# Redesigning a 90-residue minibinder against an acyl carrier protein

The target is an acyl carrier protein from an unclassified *Solwaraspora*, possibly one domain of a longer chain.

Target sequence: MPTFTVDDLGALLGEVAGEATGPGPAAADTSYADLGYDSLALLEVSVRVRQTLGVEVPEAAVAVTATPAQTVAQINEILANPPVSAA

Starting binder: SKRIERRKNRIERRIRRYLGLMGLSEEQTQVFLDKFYEHFAEWVERFEKEGLEISSKAYWKYLDVVREALIQFVDNPDGDFEFDINIALQ

Computed backbone of the complex, before any changes:
């Protein structure tokens, strides 16, 4: 089924920031700290990712030092290799 | 100050949104908020006693303190939880 994209993540990031859209592909390699996302905002992002996709994103992939590209890469890796437990 | 009040209100909105997403009741949310208000006031007072303005770096560190407290609270809403103010004092 579909791969999760930077644009998909950008929609969630926009909602967390209270904006119609978040950072797009051009900002994918900019850290969350430089994009203005603090650790509380990123905690919300991780919850929204879990609720939307069923994916538990490692803390490092949504740390203020991470980038949207890194988050997307981790999400896609998890989607391709889901946890062994079906329950 | 107005900056301090805006920071408090922003954190409060983040707290309410996160706890709402995690399914906590209004009563549970107020338990956390009451402790947050007390802790936030104490944190601000420590800067004021030193005659120091709260830098953006100190504010970002304080957000980590709030994040950890939220994680503790959600994990055990009926238990005790702590804000580690020493992390946020620079």
């Amino acid at each position: 089924m579909p791969t999760f994209t930077v644009d998909d993540l950008g929609a969630l990031l926009g909602e967390v920031a209270g904006e119609a859209t978040g950072p797009g592909p051009a900002a994918a390699d900019t850290s969350y700290a430089d994009l203005g996302y603090d650790s509380l905002a990123l905690l919300e992002v991780s919850v929204r990712v879990r609720q939307t996709l069923g994916v538990e994103v490692p803390e490092a992939a949504v740390a203020v030092t991470a980038t949207p590209a890194q988050t997307v890469a981790q999400i896609n890796e998890i989607l391709a290799n889901p946890p062994v437990s079906a329950a | 100050s107005k900056r301090i009040e805006r920071r408090k209100n922003r954190i409060e909105r983040r707290i309410r949104r996160y706890l709402g997403l995690m399914g906590l009741s209004e009563e549970q949310t107020q338990v956390f908020l009451d402790k947050f208000y007390e802790h936030f006031a104490e944190w601000v007072e420590r800067f004021e006693k030193e005659g120091l303005e709260i830098s953006s770096k100190a504010y970002w560190k304080y957000l980590d303190v709030v994040r950890e407290a939220l994680i503790q609270f959600v994990d055990n809403p009926d238990g005790d939880f702590e804000f580690d103010i020493n992390i946020a004092l620079q």

All structures and binding changes reported here are computed by a structure prediction model; none has been tested in the lab.

## Tyr18Leu, Lys49Ala and Ala88Leu

The first round changes binder positions 18 in helix 1, 49 in helix 2 and 88 in helix 4. The triple swap ranks better than the starting design and becomes the template. Only position 18 meets the target. Tyr18 packs against target Leu43 and Val47; Leu18 keeps Leu43 and exchanges Val47 for the carbon chain of Glu44. A compact, greasy side chain probably suits this patch, but the three swaps arrive together, so the gain cannot be assigned to Leu18 alone.

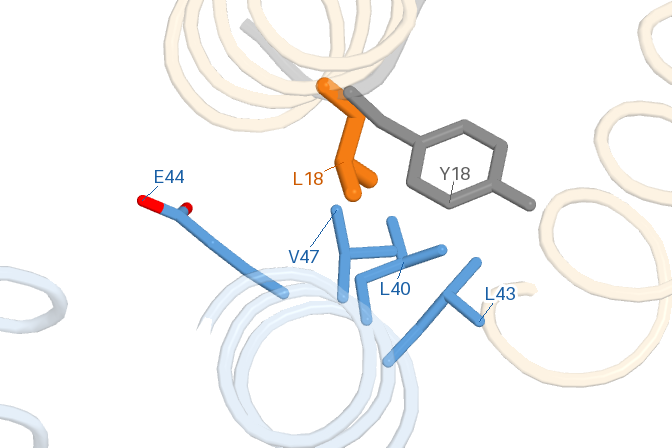
Close-up of Tyr18Leu, with the old side chain in gray, the new one in orange and target residues Leu40, Leu43, Glu44 and Val47 in blue. The close-ups each come from a single predicted structure, whose polar contacts are dashed; the text follows the consensus of the predictions, so the two can differ.

## Arg17His, Leu18Gln and Leu70Val

This round alters two neighbors in helix 1 and one residue in helix 3 of the binder. The combination ranks far worse, and the template stays. In the template, Arg17 forms a salt bridge with target Glu44 and a hydrogen bond to the backbone of Val16, while Leu18 and Leu70 both pack on Leu43. The model does not place the variant with confidence, so its new contacts cannot be read. Polar Gln18 facing greasy Leu43 is a plausible weakness, though no single swap is isolated.

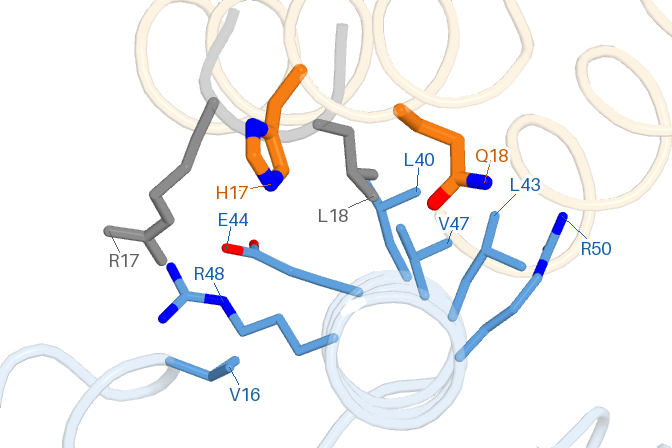
Close-up of Leu18Gln and Arg17His near target residues Val16, Leu43, Glu44 and Arg48.

## Arg14Tyr, Leu21Phe and Arg67Leu

Here two helix 1 residues and one helix 3 residue of the binder change. The variant is expected to be a far weaker binder than the template, which is kept. Arg14 and Arg67 form salt bridges with target Glu44 and Glu59 respectively, and Leu21 packs on Glu44, Val47 and Arg48. The replacements have no reliable predicted position. Tyr14 and Leu67 both lack the positive charge needed for those salt bridges, which may account for part of the large loss.

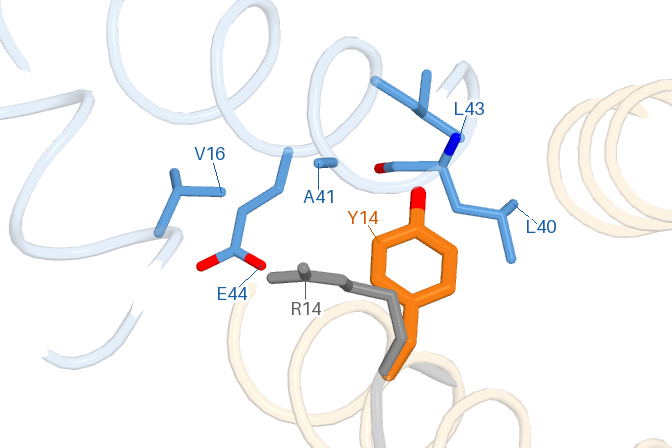
Close-up of Arg14Tyr, laid onto the earlier design's pose, near target residues Val16, Leu40, Ala41 and Glu44.

## Arg14Tyr, Leu63Glu and Leu70Trp

Tyr14 returns, now with two helix 3 swaps in the binder. This set also ranks far worse, leaving the template unchanged. The contacts are legible this time: Tyr14 still packs on target Val16, Leu40 and Ala41, but the hydrogen bond to the Val16 backbone and the salt bridge with Glu44 are gone. Glu63 sits beside Asp38, and Trp70 extends its packing from Leu43 to Val47. Elsewhere, binder Arg10 gains a salt bridge with Asp38, and Ile11 reaches Leu40. The likeliest problem is charge, with Glu63 facing another acid and Arg14 lost, but the round cannot separate the two.

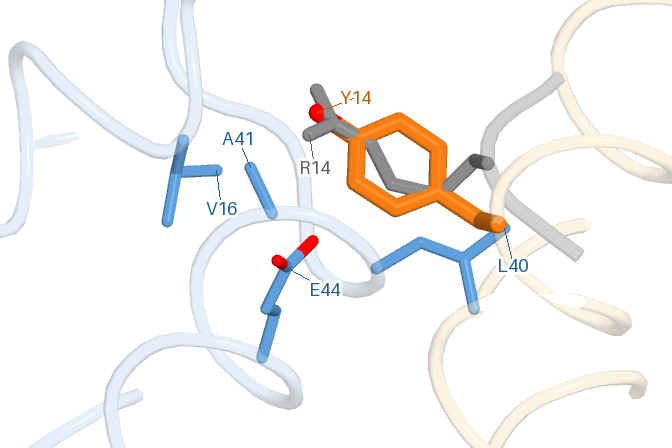
Close-up of Arg14Tyr near target residues Val16, Leu40, Ala41 and Glu44.

## Leu18Pro, Leu21Tyr and Leu63Met

Two positions in helix 1 and one in helix 3 of the binder are swapped. Together they are predicted to bind worse, so the template carries on. Pro18 loses target Leu43 and packs on Glu44 and Val47. Tyr21 adds a hydrogen bond to Arg48, and Met63 keeps both Asp38 and Leu40. Meanwhile, binder Arg14 gives up Val16 and Glu44 for a salt bridge with Asp38. Proline fits poorly within a helix, which may have disturbed helix 1, although the other swaps could contribute.

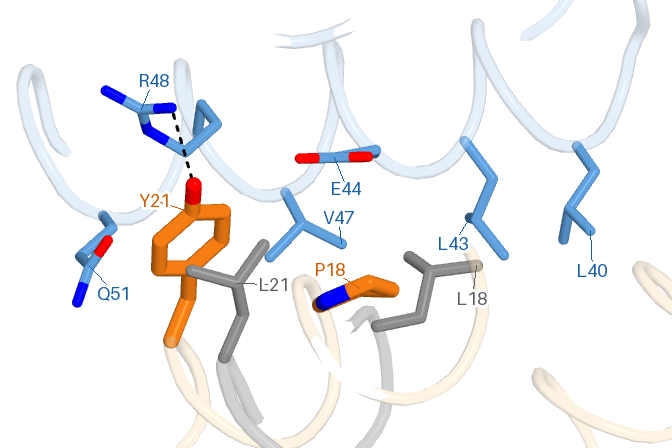
Close-up of Leu21Tyr and Leu18Pro near target residues Leu43, Glu44, Val47, Arg48 and Gln51.

## Arg17Phe and Leu63Ala

This round puts an aromatic ring in helix 1 and a very small side chain in helix 3. The pair ranks worse, and the template holds. Phe17 packs on target Glu44 and Arg48 but cannot replace Arg17's salt bridge with Glu44 or its hydrogen bond to the Val16 backbone. Ala63 still meets Asp38 but no longer reaches Leu40. Nearby, Leu21 loses its backbone hydrogen bond to Gln51, and Met22 loses Val47. Lost charge and lost bulk are both reasonable explanations.

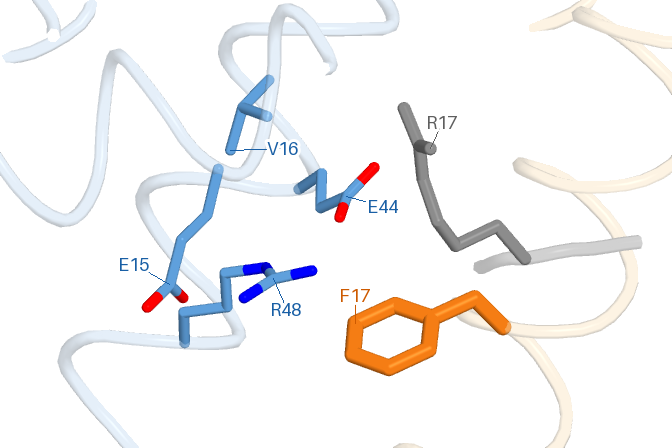
Close-up of Arg17Phe near target residues Glu15, Val16, Glu44 and Arg48.

## Arg17Ile and Met22Leu

Both swaps lie in helix 1 of the binder. The variant ranks about level with the template, which is retained. Ile17 has only slight contact with target Glu44 and Arg48, and Arg17's salt bridge and hydrogen bond disappear. Leu22 packs on Val47 just as Met22 does. Arg17 also sits close to Arg48, a like charge, so removing it may bring some relief that offsets the lost bonds. A small benefit from Leu22 could equally be hiding a cost at position 17.

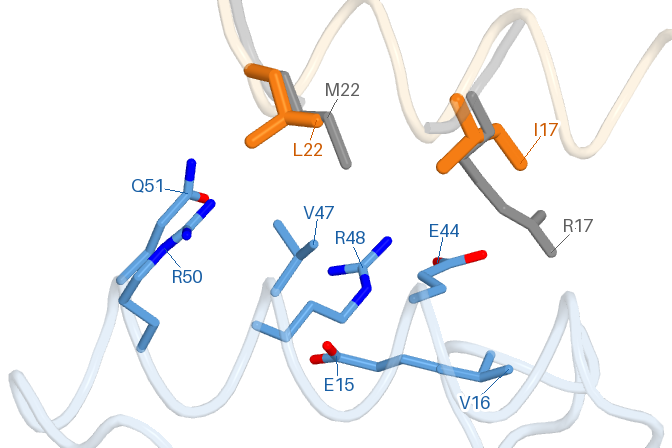
Close-up of Arg17Ile and Met22Leu near target residues Val16, Glu44, Val47 and Arg48.

## Asp64His

A single swap in helix 3 of the binder replaces an acid with an imidazole ring. It ranks better and is carried forward. Both Asp64 and His64 hydrogen-bond to target Ser39, so the central contact survives. Around it, Arg14 gains packing on Val16, Leu18 on Leu40, and Trp60 on Gly36, while Leu70 loses Leu43. Removing a negative charge may suit a target surface that carries several acids, including Asp38 and Glu59.

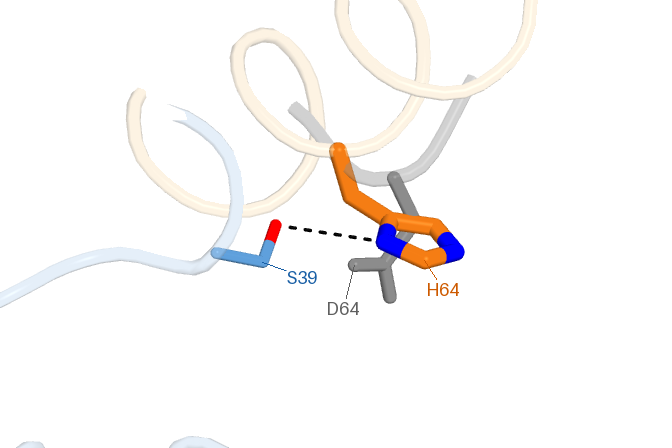
Close-up of Asp64His near target residue Ser39.

## Lys61Ala and Phe81Pro

These swaps fall in helix 3 and in a loop of the binder. The pair is expected to help, and it joins the template. Neither the old nor the new residues hold a steady contact with the target, and the only listed change at the interface is that Leu18 loses Val47. The contacts therefore do not explain the improvement, nor do they show which swap matters.

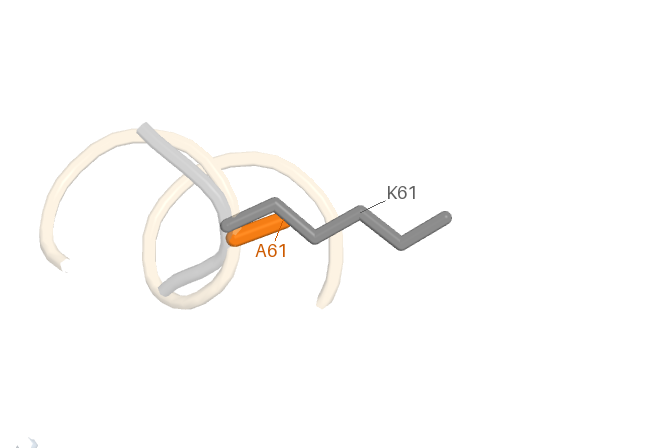
Close-up of Lys61Ala, with no target residue close enough to be drawn.

## Leu21Trp

One helix 1 residue of the binder becomes much larger. The swap is expected to hurt, and the template remains in place. Trp21 keeps every contact of Leu21, including the backbone hydrogen bond to target Gln51, and adds packing on Glu15 and Val16. Yet Arg14 loses its hydrogen bond to the Val16 backbone and its packing on Val16 and Ala41, while gaining a salt bridge with Asp38. The large ring probably crowds Arg14 away from Val16, so more contact at position 21 comes at a neighbor's expense.

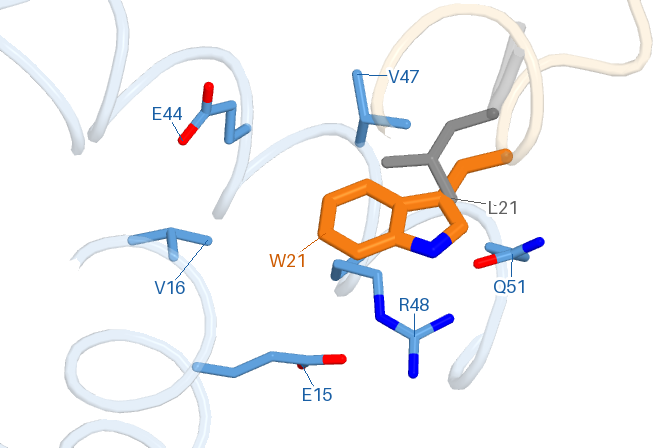
Close-up of Leu21Trp near target residues Glu15, Val16, Glu44, Val47, Arg48 and Gln51.

## Val66Tyr

This lone swap sits in helix 3 of the binder. It ranks worse, so Val66 stays in the template. Val66 packs on target Leu40, whereas Tyr66 makes only marginal contact with it. The bulkier, more polar ring seems to fit this spot less well than a small greasy side chain.

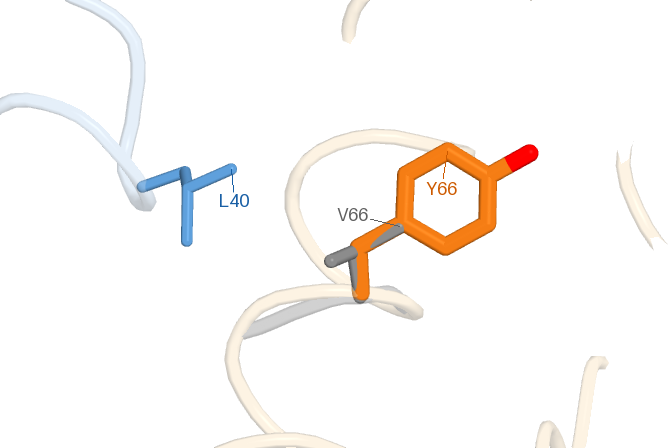
Close-up of Val66Tyr near target residue Leu40.

## Leu18Val and Leu63Thr

One leucine in helix 1 and one in helix 3 of the binder are shortened. The double swap is predicted to bind worse, and the template is unchanged. Val18 keeps target Leu43 and Glu44 but loses Leu40; Thr63 keeps Asp38 and also loses Leu40. Binder Leu70 regains Leu43, without rescuing the ranking. Reduced greasy reach toward Leu40 is a likely cause, shared between the two positions.

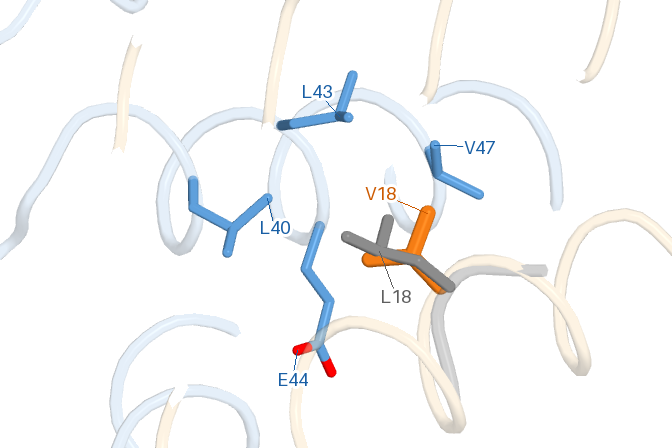
Close-up of Leu18Val near target residues Leu40, Leu43 and Glu44.

## Leu21Phe and His64Tyr

This round places aromatic rings in helices 1 and 3 of the binder. The pair ranks far worse, and the template is kept. Phe21 retains the backbone hydrogen bond to target Gln51 but no longer packs on that residue. Tyr64 touches Ser39 and Glu59 only lightly and loses the hydrogen bond to Ser39. Arg67 also drops its hydrogen bond to the Ser39 backbone. Weakened polar contact around Ser39 probably matters, though Phe21 may share the blame.

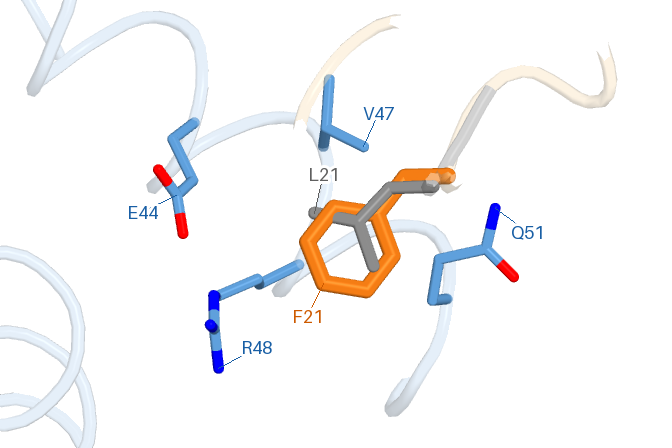
Close-up of Leu21Phe near target residues Glu44, Val47, Arg48 and Gln51.

## Arg14Gln, Leu18Ile and Leu63Val

Three interface residues change at once, two in helix 1 and one in helix 3. The result is a far weaker predicted binder, and the template stands. Gln14 retains only its packing on target Leu40, losing the salt bridge with Glu44 and the hydrogen bond to the Val16 backbone. Ile18 loses Leu40, while Val63 keeps both Asp38 and Leu40. Contacts from Leu21, Trp60 and Arg67 also thin out. Losing the charge at position 14 is a likely contributor, but not an isolated one.

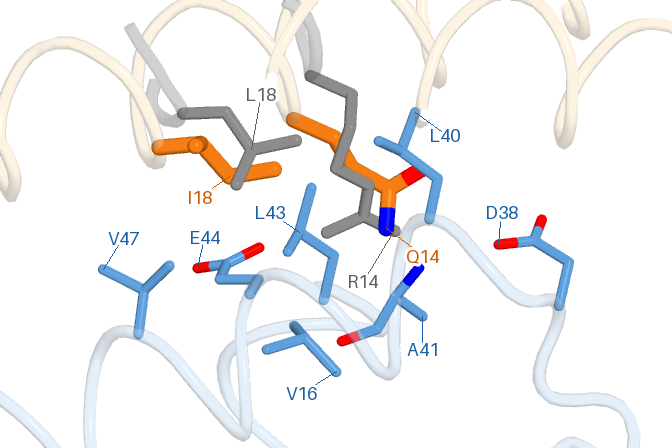
Close-up of Arg14Gln and Leu18Ile near target residues Val16, Leu40, Ala41, Leu43 and Glu44.

## Arg17Tyr and Leu18Tyr

Adjacent helix 1 residues of the binder both become tyrosine. The pair ranks far worse, with no change to the template. Tyr17 packs on target Glu44 and Arg48 and hydrogen-bonds to Arg48, but loses the salt bridge and the bond to the Val16 backbone. Tyr18 restores the starting residue and its contacts with Leu43 and Val47, giving up Leu40 and Glu44. Two bulky rings side by side may be hard to fit, as Arg14 and Leu21 also lose packing.

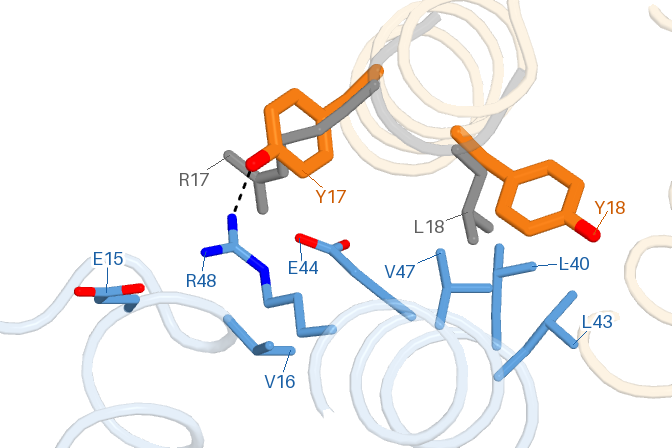
Close-up of Arg17Tyr and Leu18Tyr near target residues Val16, Leu43, Glu44, Val47 and Arg48.

## Trp60Ala

A single swap in helix 3 of the binder removes a large aromatic side chain. It ranks worse, and Trp60 is retained. Trp60 packs on target Ala33, Gly36, Tyr37 and Asp38; Ala60 has little more than a graze against Asp38. Arg14 also shifts, losing Val16 and Leu40 and gaining a salt bridge with Asp38. The simplest inference is that alanine is too small to cover this loop.

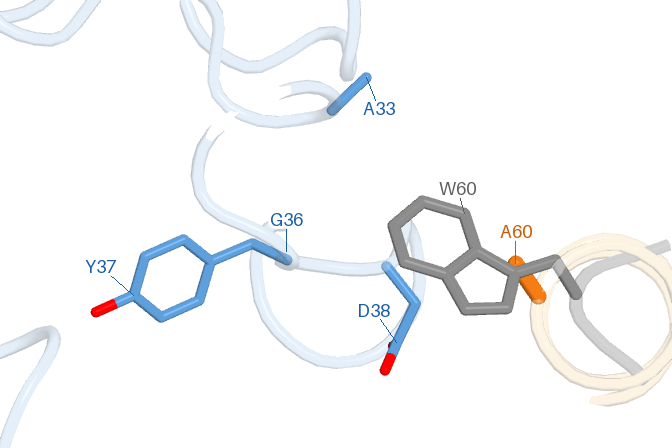
Close-up of Trp60Ala near target residues Ala33, Gly36, Tyr37 and Asp38.

## Final design

The best design carries Tyr18Leu, Lys49Ala, Lys61Ala, Asp64His, Phe81Pro and Ala88Leu, and ranks far better than the start.

Final binder: SKRIERRKNRIERRIRRLLGLMGLSEEQTQVFLDKFYEHFAEWVERFEAEGLEISSKAYWAYLHVVREALIQFVDNPDGDPEFDINILLQ

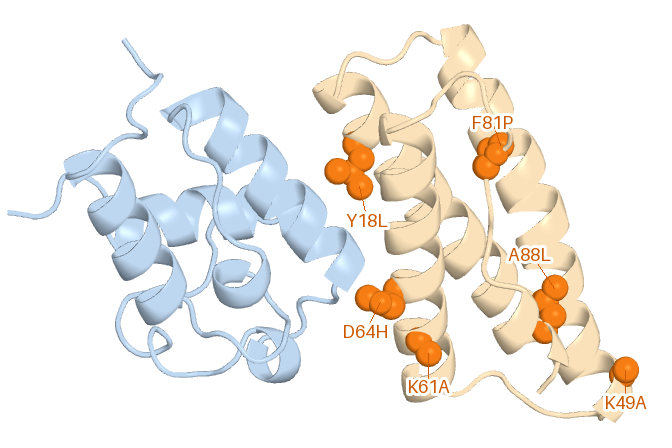
The whole final complex, with the target in pale blue, the binder in pale orange and the side chains that differ from the start as orange spheres.

## What this target wants from a binder

The predictions favor a binder that lays helices 1 and 3 across a greasy strip edged with acids. At position 18, leucine is the best residue seen: it reaches Leu40, Leu43 and Glu44, and every set replacing it ranks lower. Leucine is also favored at 21, where tryptophan alone hurts despite touching more of the target. At 63, all replacements rank lower, but always alongside other swaps.

Trp60 and Val66 have clearer support, since each was changed alone: a broad aromatic covers the loop at Gly36 to Asp38, and a small greasy residue suits Leu40. At 64, a side chain that hydrogen-bonds to Ser39 without a negative charge looks best.

Positive charge appears useful at 14 and 67, opposite Glu44 and Glu59, though neither was tested alone. Position 17 is less certain, because isoleucine there, paired with Leu22, costs nothing overall.

The predictions advise against acids near Asp38, polar or ring-bearing side chains at 18, and extra bulk that displaces Arg14. Some gains also come with swaps away from the interface, for reasons the contacts do not reveal.